Designing a nanobody against a Kp4 domain protein

The target is a killer toxin Kp4 domain-containing protein from Leotiomycetes: MQFPLFAAAVAIFATGAVARNCKEDIYYCGYNLLSVGNYANQIQDAMAAVGRGGQDSSDVVFLCLGGSNGDIKFDEQCSGDCVDAGTDKSDHC

The starting nanobody, numbered sequentially along its chain: QVQLVESGGGLVQAGGSLRLSCAASESIENFLSVGWFRQAPGPEREFVATIDRVGGAAYYRNSVKGRFTISRDNAKNTVYLQMNNMKPEDTAVYYCAAQRNSYSVSPRRYDYWGQGTQVTVSS

Backbone model:
């Protein structure tokens, strides 16, 4: 019989973000940094440096200082939502 | 009422060093952050280095990391900027600034400013 069984391999193209360093001199919402790259530990360190260890960082603004590791600094806790200003633009409260 | 007075600016050869001082009229522990900013012709003032009260953490713009060091002496109410391996692009007026209620490096968040000191790096 002439009908071989096909397993159709569906190529799933993940549109996931490529992890990268933040851009120097750009401000980022905490939640936005997590989509940029593997910033969870750097966020924890930056929060701890200002006495906010363990607090929610989603609506905190961080400055990217640059460098080989994409260093960040706590800038400001927003009183409301932190606004994603888009690619290569500084986020803000 | 709050006064910040910079000193130590001047002319230096490329590769040389200068140390800036910022004397405050009150305890520098009254500020959440004290820092150095600079302004060259054209652009607005840019962050150079800050030192936070909590933990004494210091932060630097990337172009000065490894060359500049911010420090403080609370007993003298003074903040210092040691500038080593200076480059012509470091030429600017350097300002000491302080803020009570923010950790931001944005100049608009700083309430108290010195008069500035000229630093010139010759090539």
């Amino acid at each position: 019989m002439q009908f071989p069984l096909f397993a159709a391999a569906v190529a799933i193209f993940a549109t996931g973000a490529v992890a990268r360093n933040c851009k120097e001199d750009i401000y980022y919402c905490g939640y936005n940094l997590l989509s940029v790259g593997n910033y969870a530990n750097q966020i924890q360190d930056a929060m701890a440096a200002v006495g906010r260890g363990g607090q929610d960082s989603s609506d905190v603004v961080f400055l990217c200082l640059g460098g080989s590791n994409g260093d960040i600094k706590f800038d400001e806790q927003c009183s409301g939502d932190c606004v994603d200003a888009g690619t290569d633009k500084s986020d803000h409260c | 009422q709050v006064q910040l007075v910079e000193s130590g600016g001047g002319l230096v050869q490329a590769g040389g060093s200068l140390r800036l001082s910022c004397a405050a009229s009150e305890s520098i522990e009254n500020f959440l952050s004290v820092g150095w900013f600079r302004q060259a012709p054209g652009p607005e003032r840019e962050f150079v280095a800050t030192i936070d009260r909590v933990g004494g953490a210091a932060y630097y713009r990337n172009s000065v990391k490894g060359r500049f060091t911010i420090s403080r002496d609370n007993a003298k109410n003074t903040v210092y900027l040691q500038m080593n391996n200076m480059k012509p692009e470091d030429t600017a007026v350097y300002y000491c600034a302080a803020q009570r209620n923010s950790y931001s490096v944005s100049p608009r968040r700083y309430d108290y400013w010195g008069q500035g000191t000229q630093v010139t790096v010759s090539s």

All structures and binding outcomes here are computed predictions, with none measured in the lab.

The first design changes the nanobody's Thr50 to Ser and Val105 to Thr. Thr50, in the CDR2 loop, only grazes the target's Lys73, while Val105, in CDR3, rests against the target's Leu63 and Lys73. Predicted binding is sharply reduced, with no reliable pose for the complex. A polar hydroxyl may be unwelcome where valine meets nonpolar carbons, though this pair cannot separate the two substitutions. The starting sequence remains the parent, the design on which the next is built.

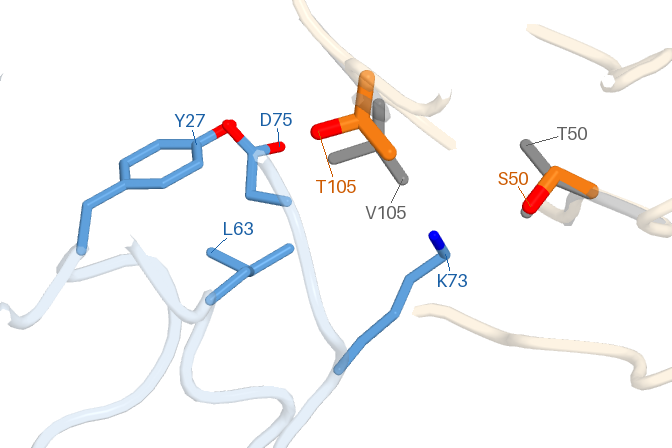
Val105 to Thr and Thr50 to Ser, laid onto the parent's pose near target Leu63 and Lys73, with old side chains gray, new ones orange and target residues blue. Only one of the repeated predictions is pictured each time, with dashes for its possible hydrogen bonds; the text follows the consensus of the predictions, so the two can differ.

The next design changes Tyr103 to Lys. This CDR3 tyrosine lies against the target's Val50 and Phe74, and its backbone hydrogen bonds to target Lys73. The variant ranks far lower and has no dependable pose. Lysine keeps the backbone groups, so the likely problem is trading a broad ring for a flexible, charged chain on a hydrophobic patch.

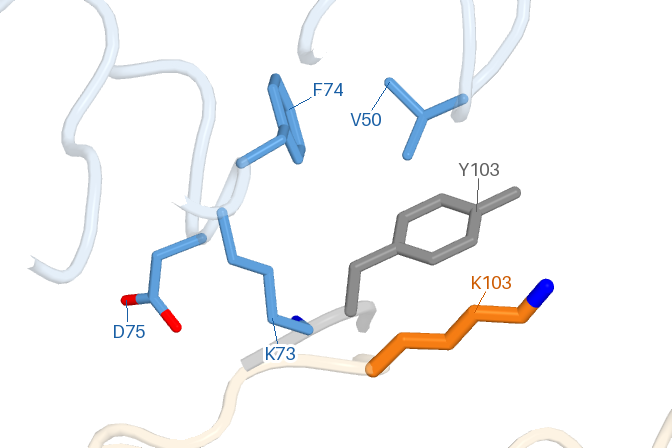
Tyr103 to Lys, with target Val50, Lys73 and Phe74.

Val105 to Phe puts a larger hydrophobic group at the position touching target Leu63 and Lys73. It is predicted to be very harmful, and the model cannot place the binder with confidence. The ring may be too bulky for the space that valine fills.

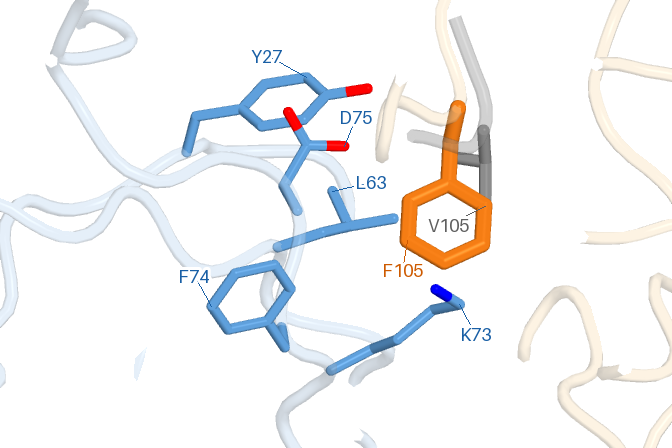
Val105 to Phe, laid onto the parent's pose beside target Leu63, Lys73 and Phe74.

Val54 to Thr comes together with Ser104 to Asn. Val54, in CDR2, brushes the target's Ala49, and Ser104, in CDR3, hydrogen bonds to the target's Asp75. This design comes out far behind in the prediction, without a settled pose. The longer asparagine might not reproduce serine's bond, but the threonine could also contribute.

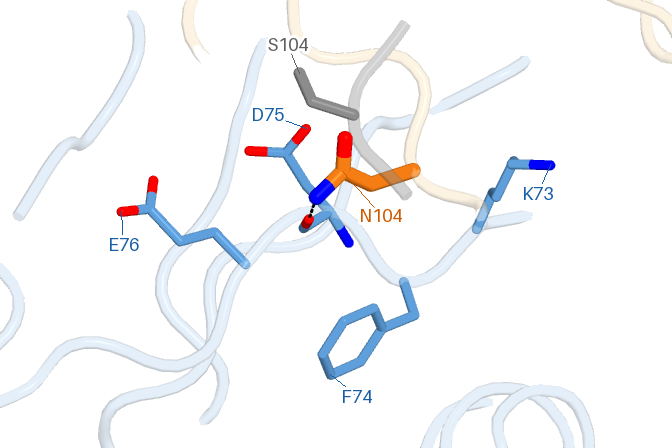
Ser104 to Asn, with target Lys73, Phe74, Asp75 and Glu76.

Ala57 to Ile enlarges a CDR2 residue that has no consistent contact with the target. Predicted binding is improved. The isoleucine reaches target Ala49, probably adding a small hydrophobic contact that alanine is too short to make. This design becomes the parent.

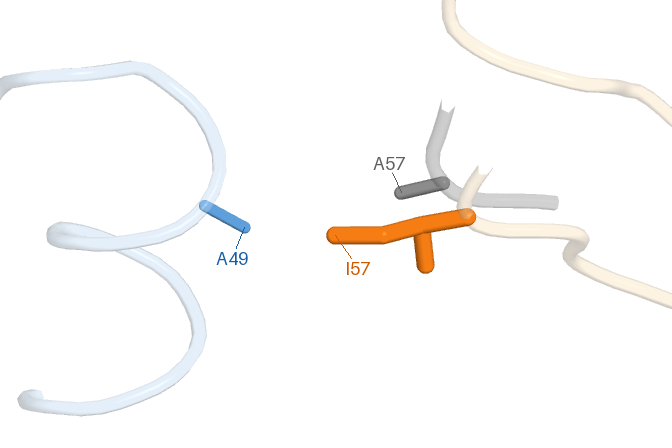
Ala57 to Ile, with target Ala49.

Two CDR3 substitutions follow, Tyr103 to Leu and Ser106 to Asn. The tyrosine covers target Val50 and Phe74, and the serine just skims target Tyr27. The result is a much poorer predicted binder with no trustworthy pose. Leucine is hydrophobic but lacks a flat ring, a plausible cause that this pair alone cannot establish.

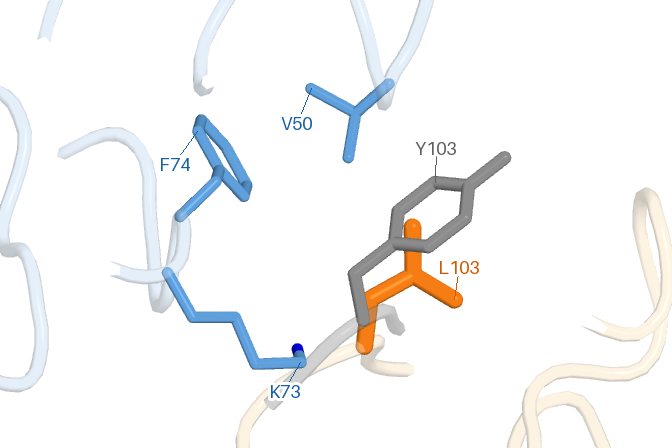
Tyr103 to Leu, with target Val50, Lys73 and Phe74.

Val105 to Thr now appears alone, in a parent whose valine leans on target Lys73. It ranks far lower, and no convincing pose emerges. Threonine is nearly the same size and shape as valine, which points to polarity as the trouble. It also suggests that the first design's loss does not require Thr50 to Ser.

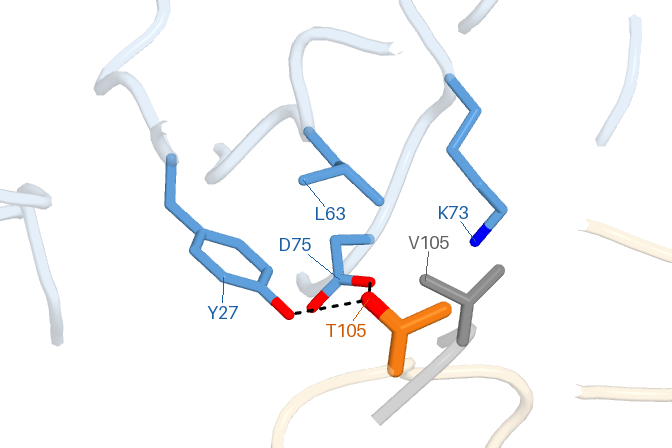
Val105 to Thr, with target Tyr27, Leu63, Lys73 and Asp75.

Another design combines Tyr59 to Trp with Ser104 to Asn. Tyr59, in CDR2, sits against target Leu65 and Lys73, while Ser104 supplies the hydrogen bond to target Asp75. Predicted binding falls steeply and the placement becomes uncertain. Tryptophan could crowd its neighbors, or asparagine could disturb the bond. Both designs containing Asn104 fare badly, but each carries a second change.

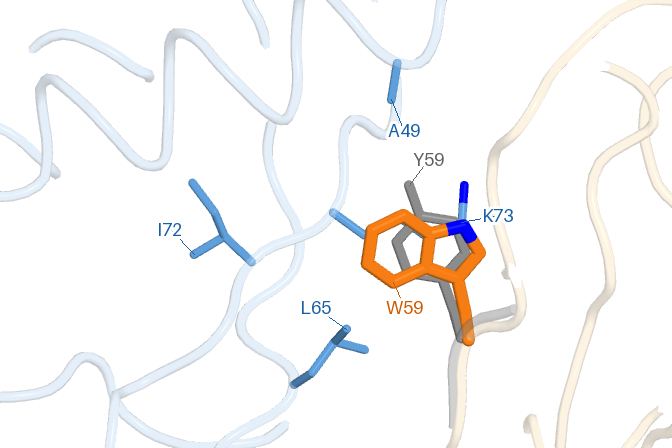
Tyr59 to Trp, laid onto the parent's pose near target Leu65, Ile72 and Lys73.

Tyr103 to Gln offers a neutral, polar side chain in place of the ring on target Val50 and Phe74. The substitution is predicted to be very harmful, leaving no reliable pose. Since glutamine has no charge, the shared problem at this position is probably the missing aromatic surface.

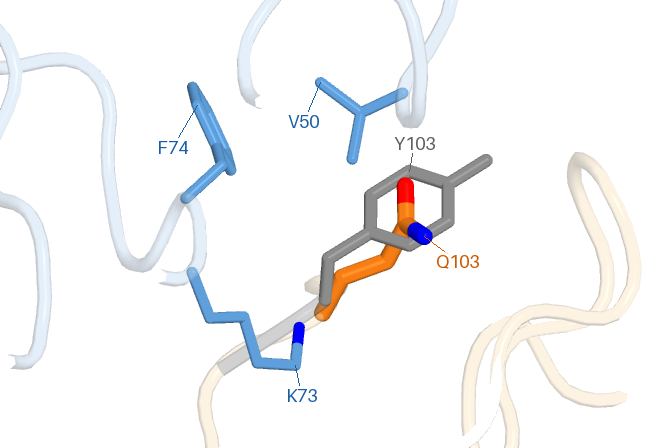
Tyr103 to Gln, with target Val50, Lys73 and Phe74.

Tyr59 to Glu places an acid where the ring meets target Leu65 and Lys73. The design comes out far behind, and the model finds no clear way to dock it. Glutamate could in principle pair with the lysine, but that apparently cannot replace a ring lying against the leucine and the lysine's carbon chain.

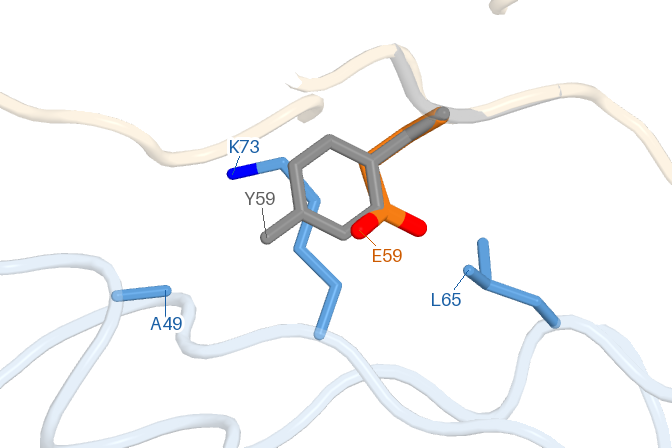
Tyr59 to Glu, laid onto the parent's pose near target Ala49, Leu65 and Lys73.

Tyr103 to Lys returns, this time with Ile57 present, and replaces the ring touching target Val50 and Phe74. Predicted binding is greatly reduced and the pose is again unresolved. The added CDR2 contact does not seem to compensate for losing the tyrosine.

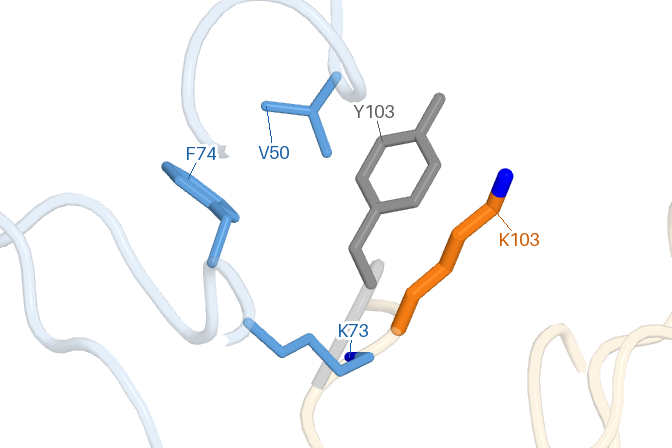
Tyr103 to Lys in the Ile57 parent, with target Val50, Lys73 and Phe74.

The next design pairs Asn30 to Ser with Asp52 to Glu. Asn30, in CDR1, has no regular contact with the target. Asp52, in CDR2, forms a salt bridge with target Lys73 in the starting design but hardly reaches it in the current parent. The pair is predicted to be helpful. Glu52 makes the salt bridge, Ser30 stays off the interface, and the binder's framework Phe47 loses its contact with target Leu65. Glutamate's extra carbon plausibly gives the charge a better reach, although neither substitution is tested alone. Both are carried into the new parent.

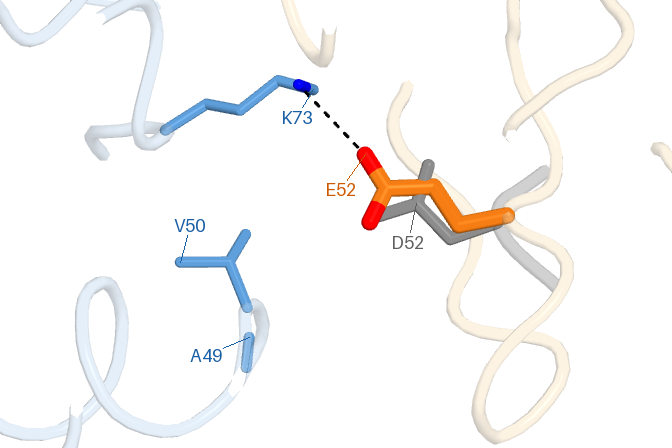
Asp52 to Glu, with target Ala49, Val50 and Lys73.

On this parent, Val105 to Thr again alters the residue resting on target Lys73. It ranks far lower. This time there is a pose to inspect, and it has shifted: Thr105 hydrogen bonds to target Tyr27 and Asp75 through both side chain and backbone. The binder's Phe47 picks up target Leu63, and its Arg61 and Asn62 gain contacts with target Asp25. However, the salt bridges from Glu52 to target Lys73 and from Lys65 to target Asp71 disappear, as does the bond from Asn62 to the backbone of target Gly67. The hydroxyl seems to find polar partners at the expense of a better overall arrangement.

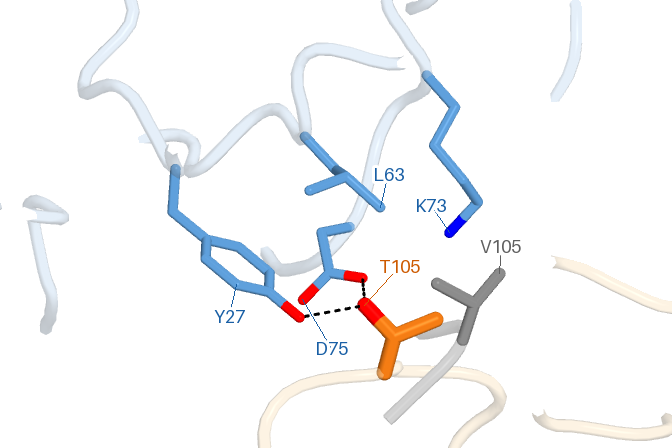
Val105 to Thr in the Glu52 parent, with target Tyr27, Leu63, Lys73 and Asp75.

Tyr59 to Met swaps the ring, which in this parent contacts target Lys73, for a flexible hydrophobic chain. The variant is a much poorer predicted binder and lacks a well-defined pose. Hydrophobicity alone appears insufficient, perhaps because a rigid, flat face supports the lysine better.

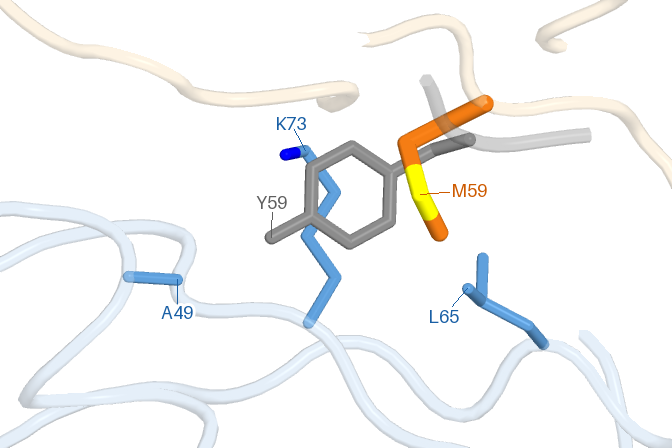
Tyr59 to Met, with target Ala49, Leu65 and Lys73.

Val105 to Ile adds one carbon to the side chain beside target Lys73. Predicted binding is essentially unchanged. Isoleucine keeps that contact and also reaches target Leu63. It shares valine's branched, nonpolar character, which probably explains why it is tolerated where threonine and phenylalanine are not. The extra contact brings no clear gain, so the parent keeps valine.

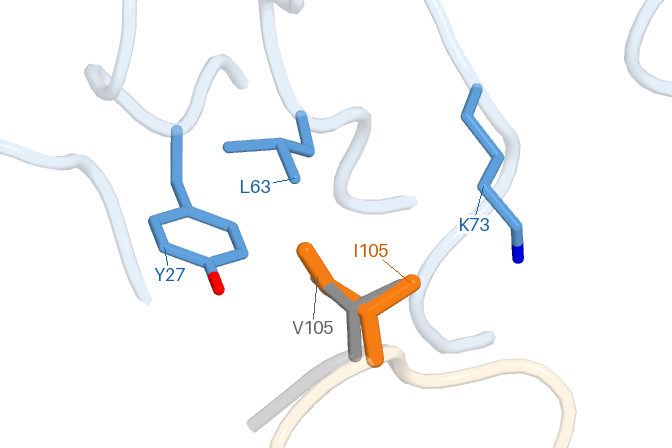
Val105 to Ile, with target Tyr27, Leu63 and Lys73.

Ser106 to Asn, on its own, changes the residue that skims target Tyr27. It is predicted to be harmless, ranking about level with the parent, and is not kept. The asparagine makes no lasting target contact, so little seems to be gained or lost. This makes Tyr103 to Leu the likelier cause of the earlier drop when the two came together.

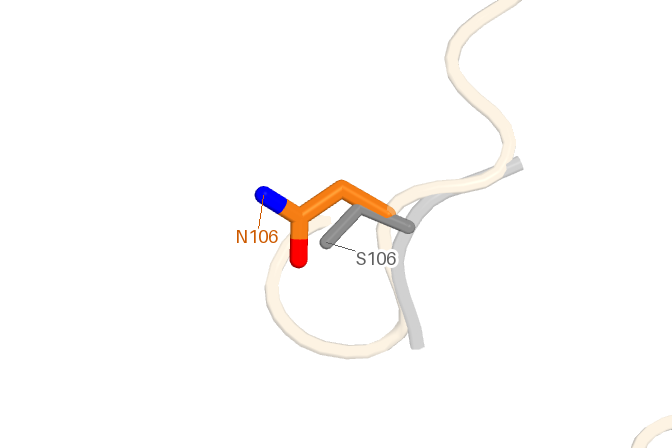
Ser106 to Asn, with no target residue close enough to be drawn.

Tyr59 to His puts a smaller aromatic ring at the contact with target Lys73. Predicted binding is strongly reduced, with no credible pose. Histidine is more polar and covers less surface than tyrosine, so the size and character of the ring appear to matter too.

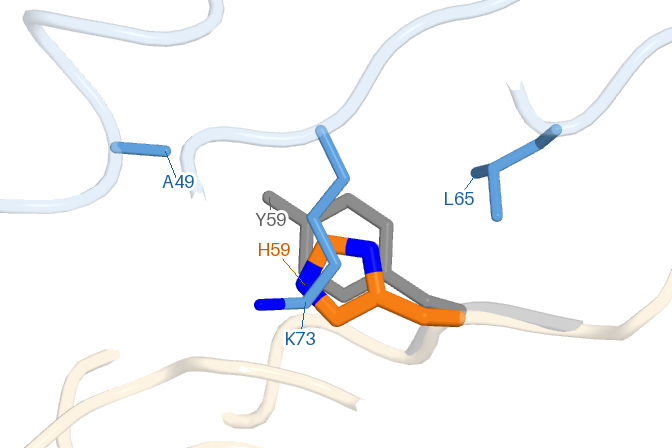
Tyr59 to His, laid onto the parent's pose near target Ala49, Leu65 and Lys73.

Tyr59 to Trp is then combined with Ser106 to Trp, enlarging both the ring on target Lys73 and the small residue near target Tyr27. The design comes out far behind in the prediction and cannot be placed reliably. Either tryptophan might be too large. Trp59 has now appeared in two poor designs, but never by itself.

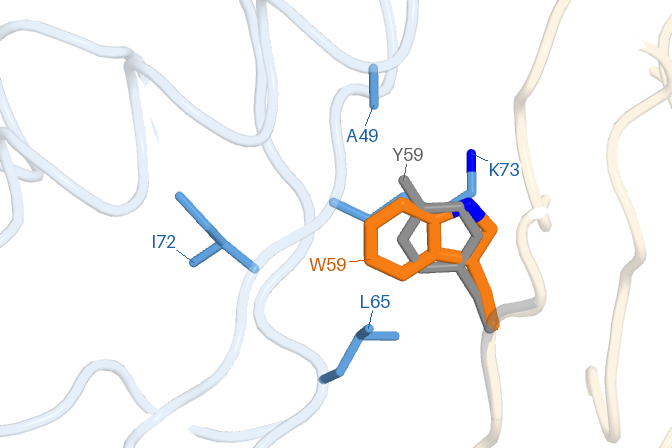
Tyr59 to Trp, laid onto the parent's pose beside target Ala49, Leu65, Ile72 and Lys73.

Ser106 to Lys puts a long, positive side chain at the position that lightly touches target Tyr27. It is a better predicted binder than the parent. The lysine lies against Tyr27 and forms a salt bridge with target Asp75. It probably suits the spot in two ways, with carbons to cover the ring and an amine to reach the acid, a combination that serine and asparagine lack. The substitution is kept.

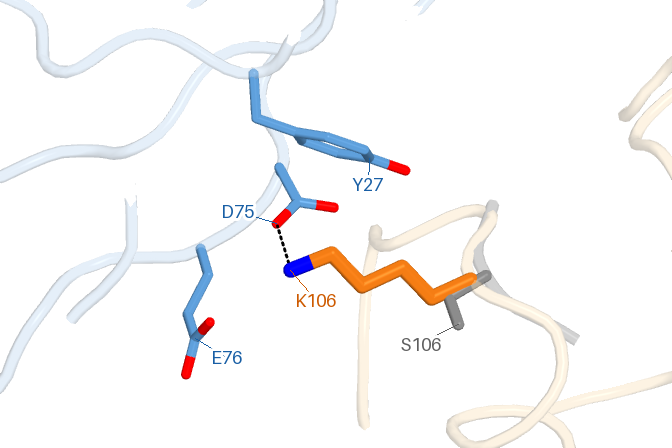
Ser106 to Lys, with target Tyr27, Asp75 and Glu76.

This design is the best of the run. It carries Asn30 to Ser, Asp52 to Glu, Ala57 to Ile and Ser106 to Lys, has a confidently modelled interface, and ranks far higher than the start in predicted binding.

Its sequence is: QVQLVESGGGLVQAGGSLRLSCAASESIESFLSVGWFRQAPGPEREFVATIERVGGIAYYRNSVKGRFTISRDNAKNTVYLQMNNMKPEDTAVYYCAAQRNSYSVKPRRYDYWGQGTQVTVSS

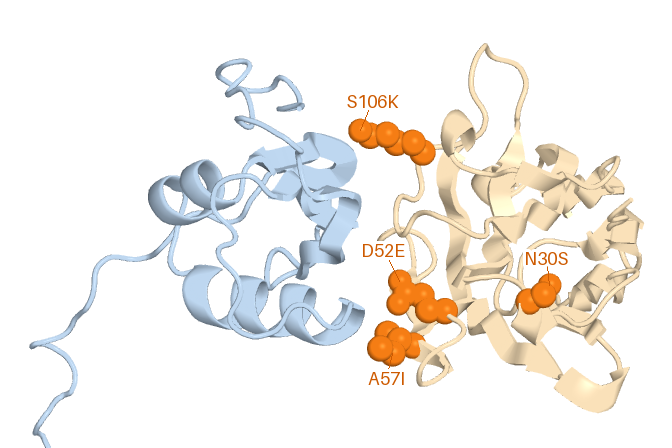
The whole final complex, with the target pale blue, the binder pale orange and the side chains that differ from the start as orange spheres.

Against this target, the predictions favor a binder that surrounds the target's Lys73, on a surface made mostly of strands. The binder's Tyr59 and Val105 rest against that lysine, Glu52 pairs with its charge, and the backbone of Tyr103 hydrogen bonds to it. Tyrosine is preferred at both 59 and 103, where the rings also cover target Leu65 and target Val50 and Phe74, respectively. Position 105 calls for a compact, branched, nonpolar residue, either valine or isoleucine.

Around this core, the predictions favor positive and polar groups facing the target's acids. The binder's Lys106 and Ser104 engage target Asp75, and its Arg109 pairs with target Glu76. The framework takes part too, with Arg61 meeting target Asp25, Lys65 meeting target Asp71, and Asn62 bonding to target Glu24 and Gly67, though none of these framework residues is varied here. Isoleucine is favored over alanine at 57, even if its contact with target Ala49 is not a steady feature of the final model.

The predictions argue against replacing either tyrosine and against threonine or phenylalanine at 105. More tentatively, since they appear only in pairs, they disfavor asparagine at 104 and tryptophan at 59 or 106. The predicted gains come from keeping the core intact and lengthening side chains that fall just short of the target.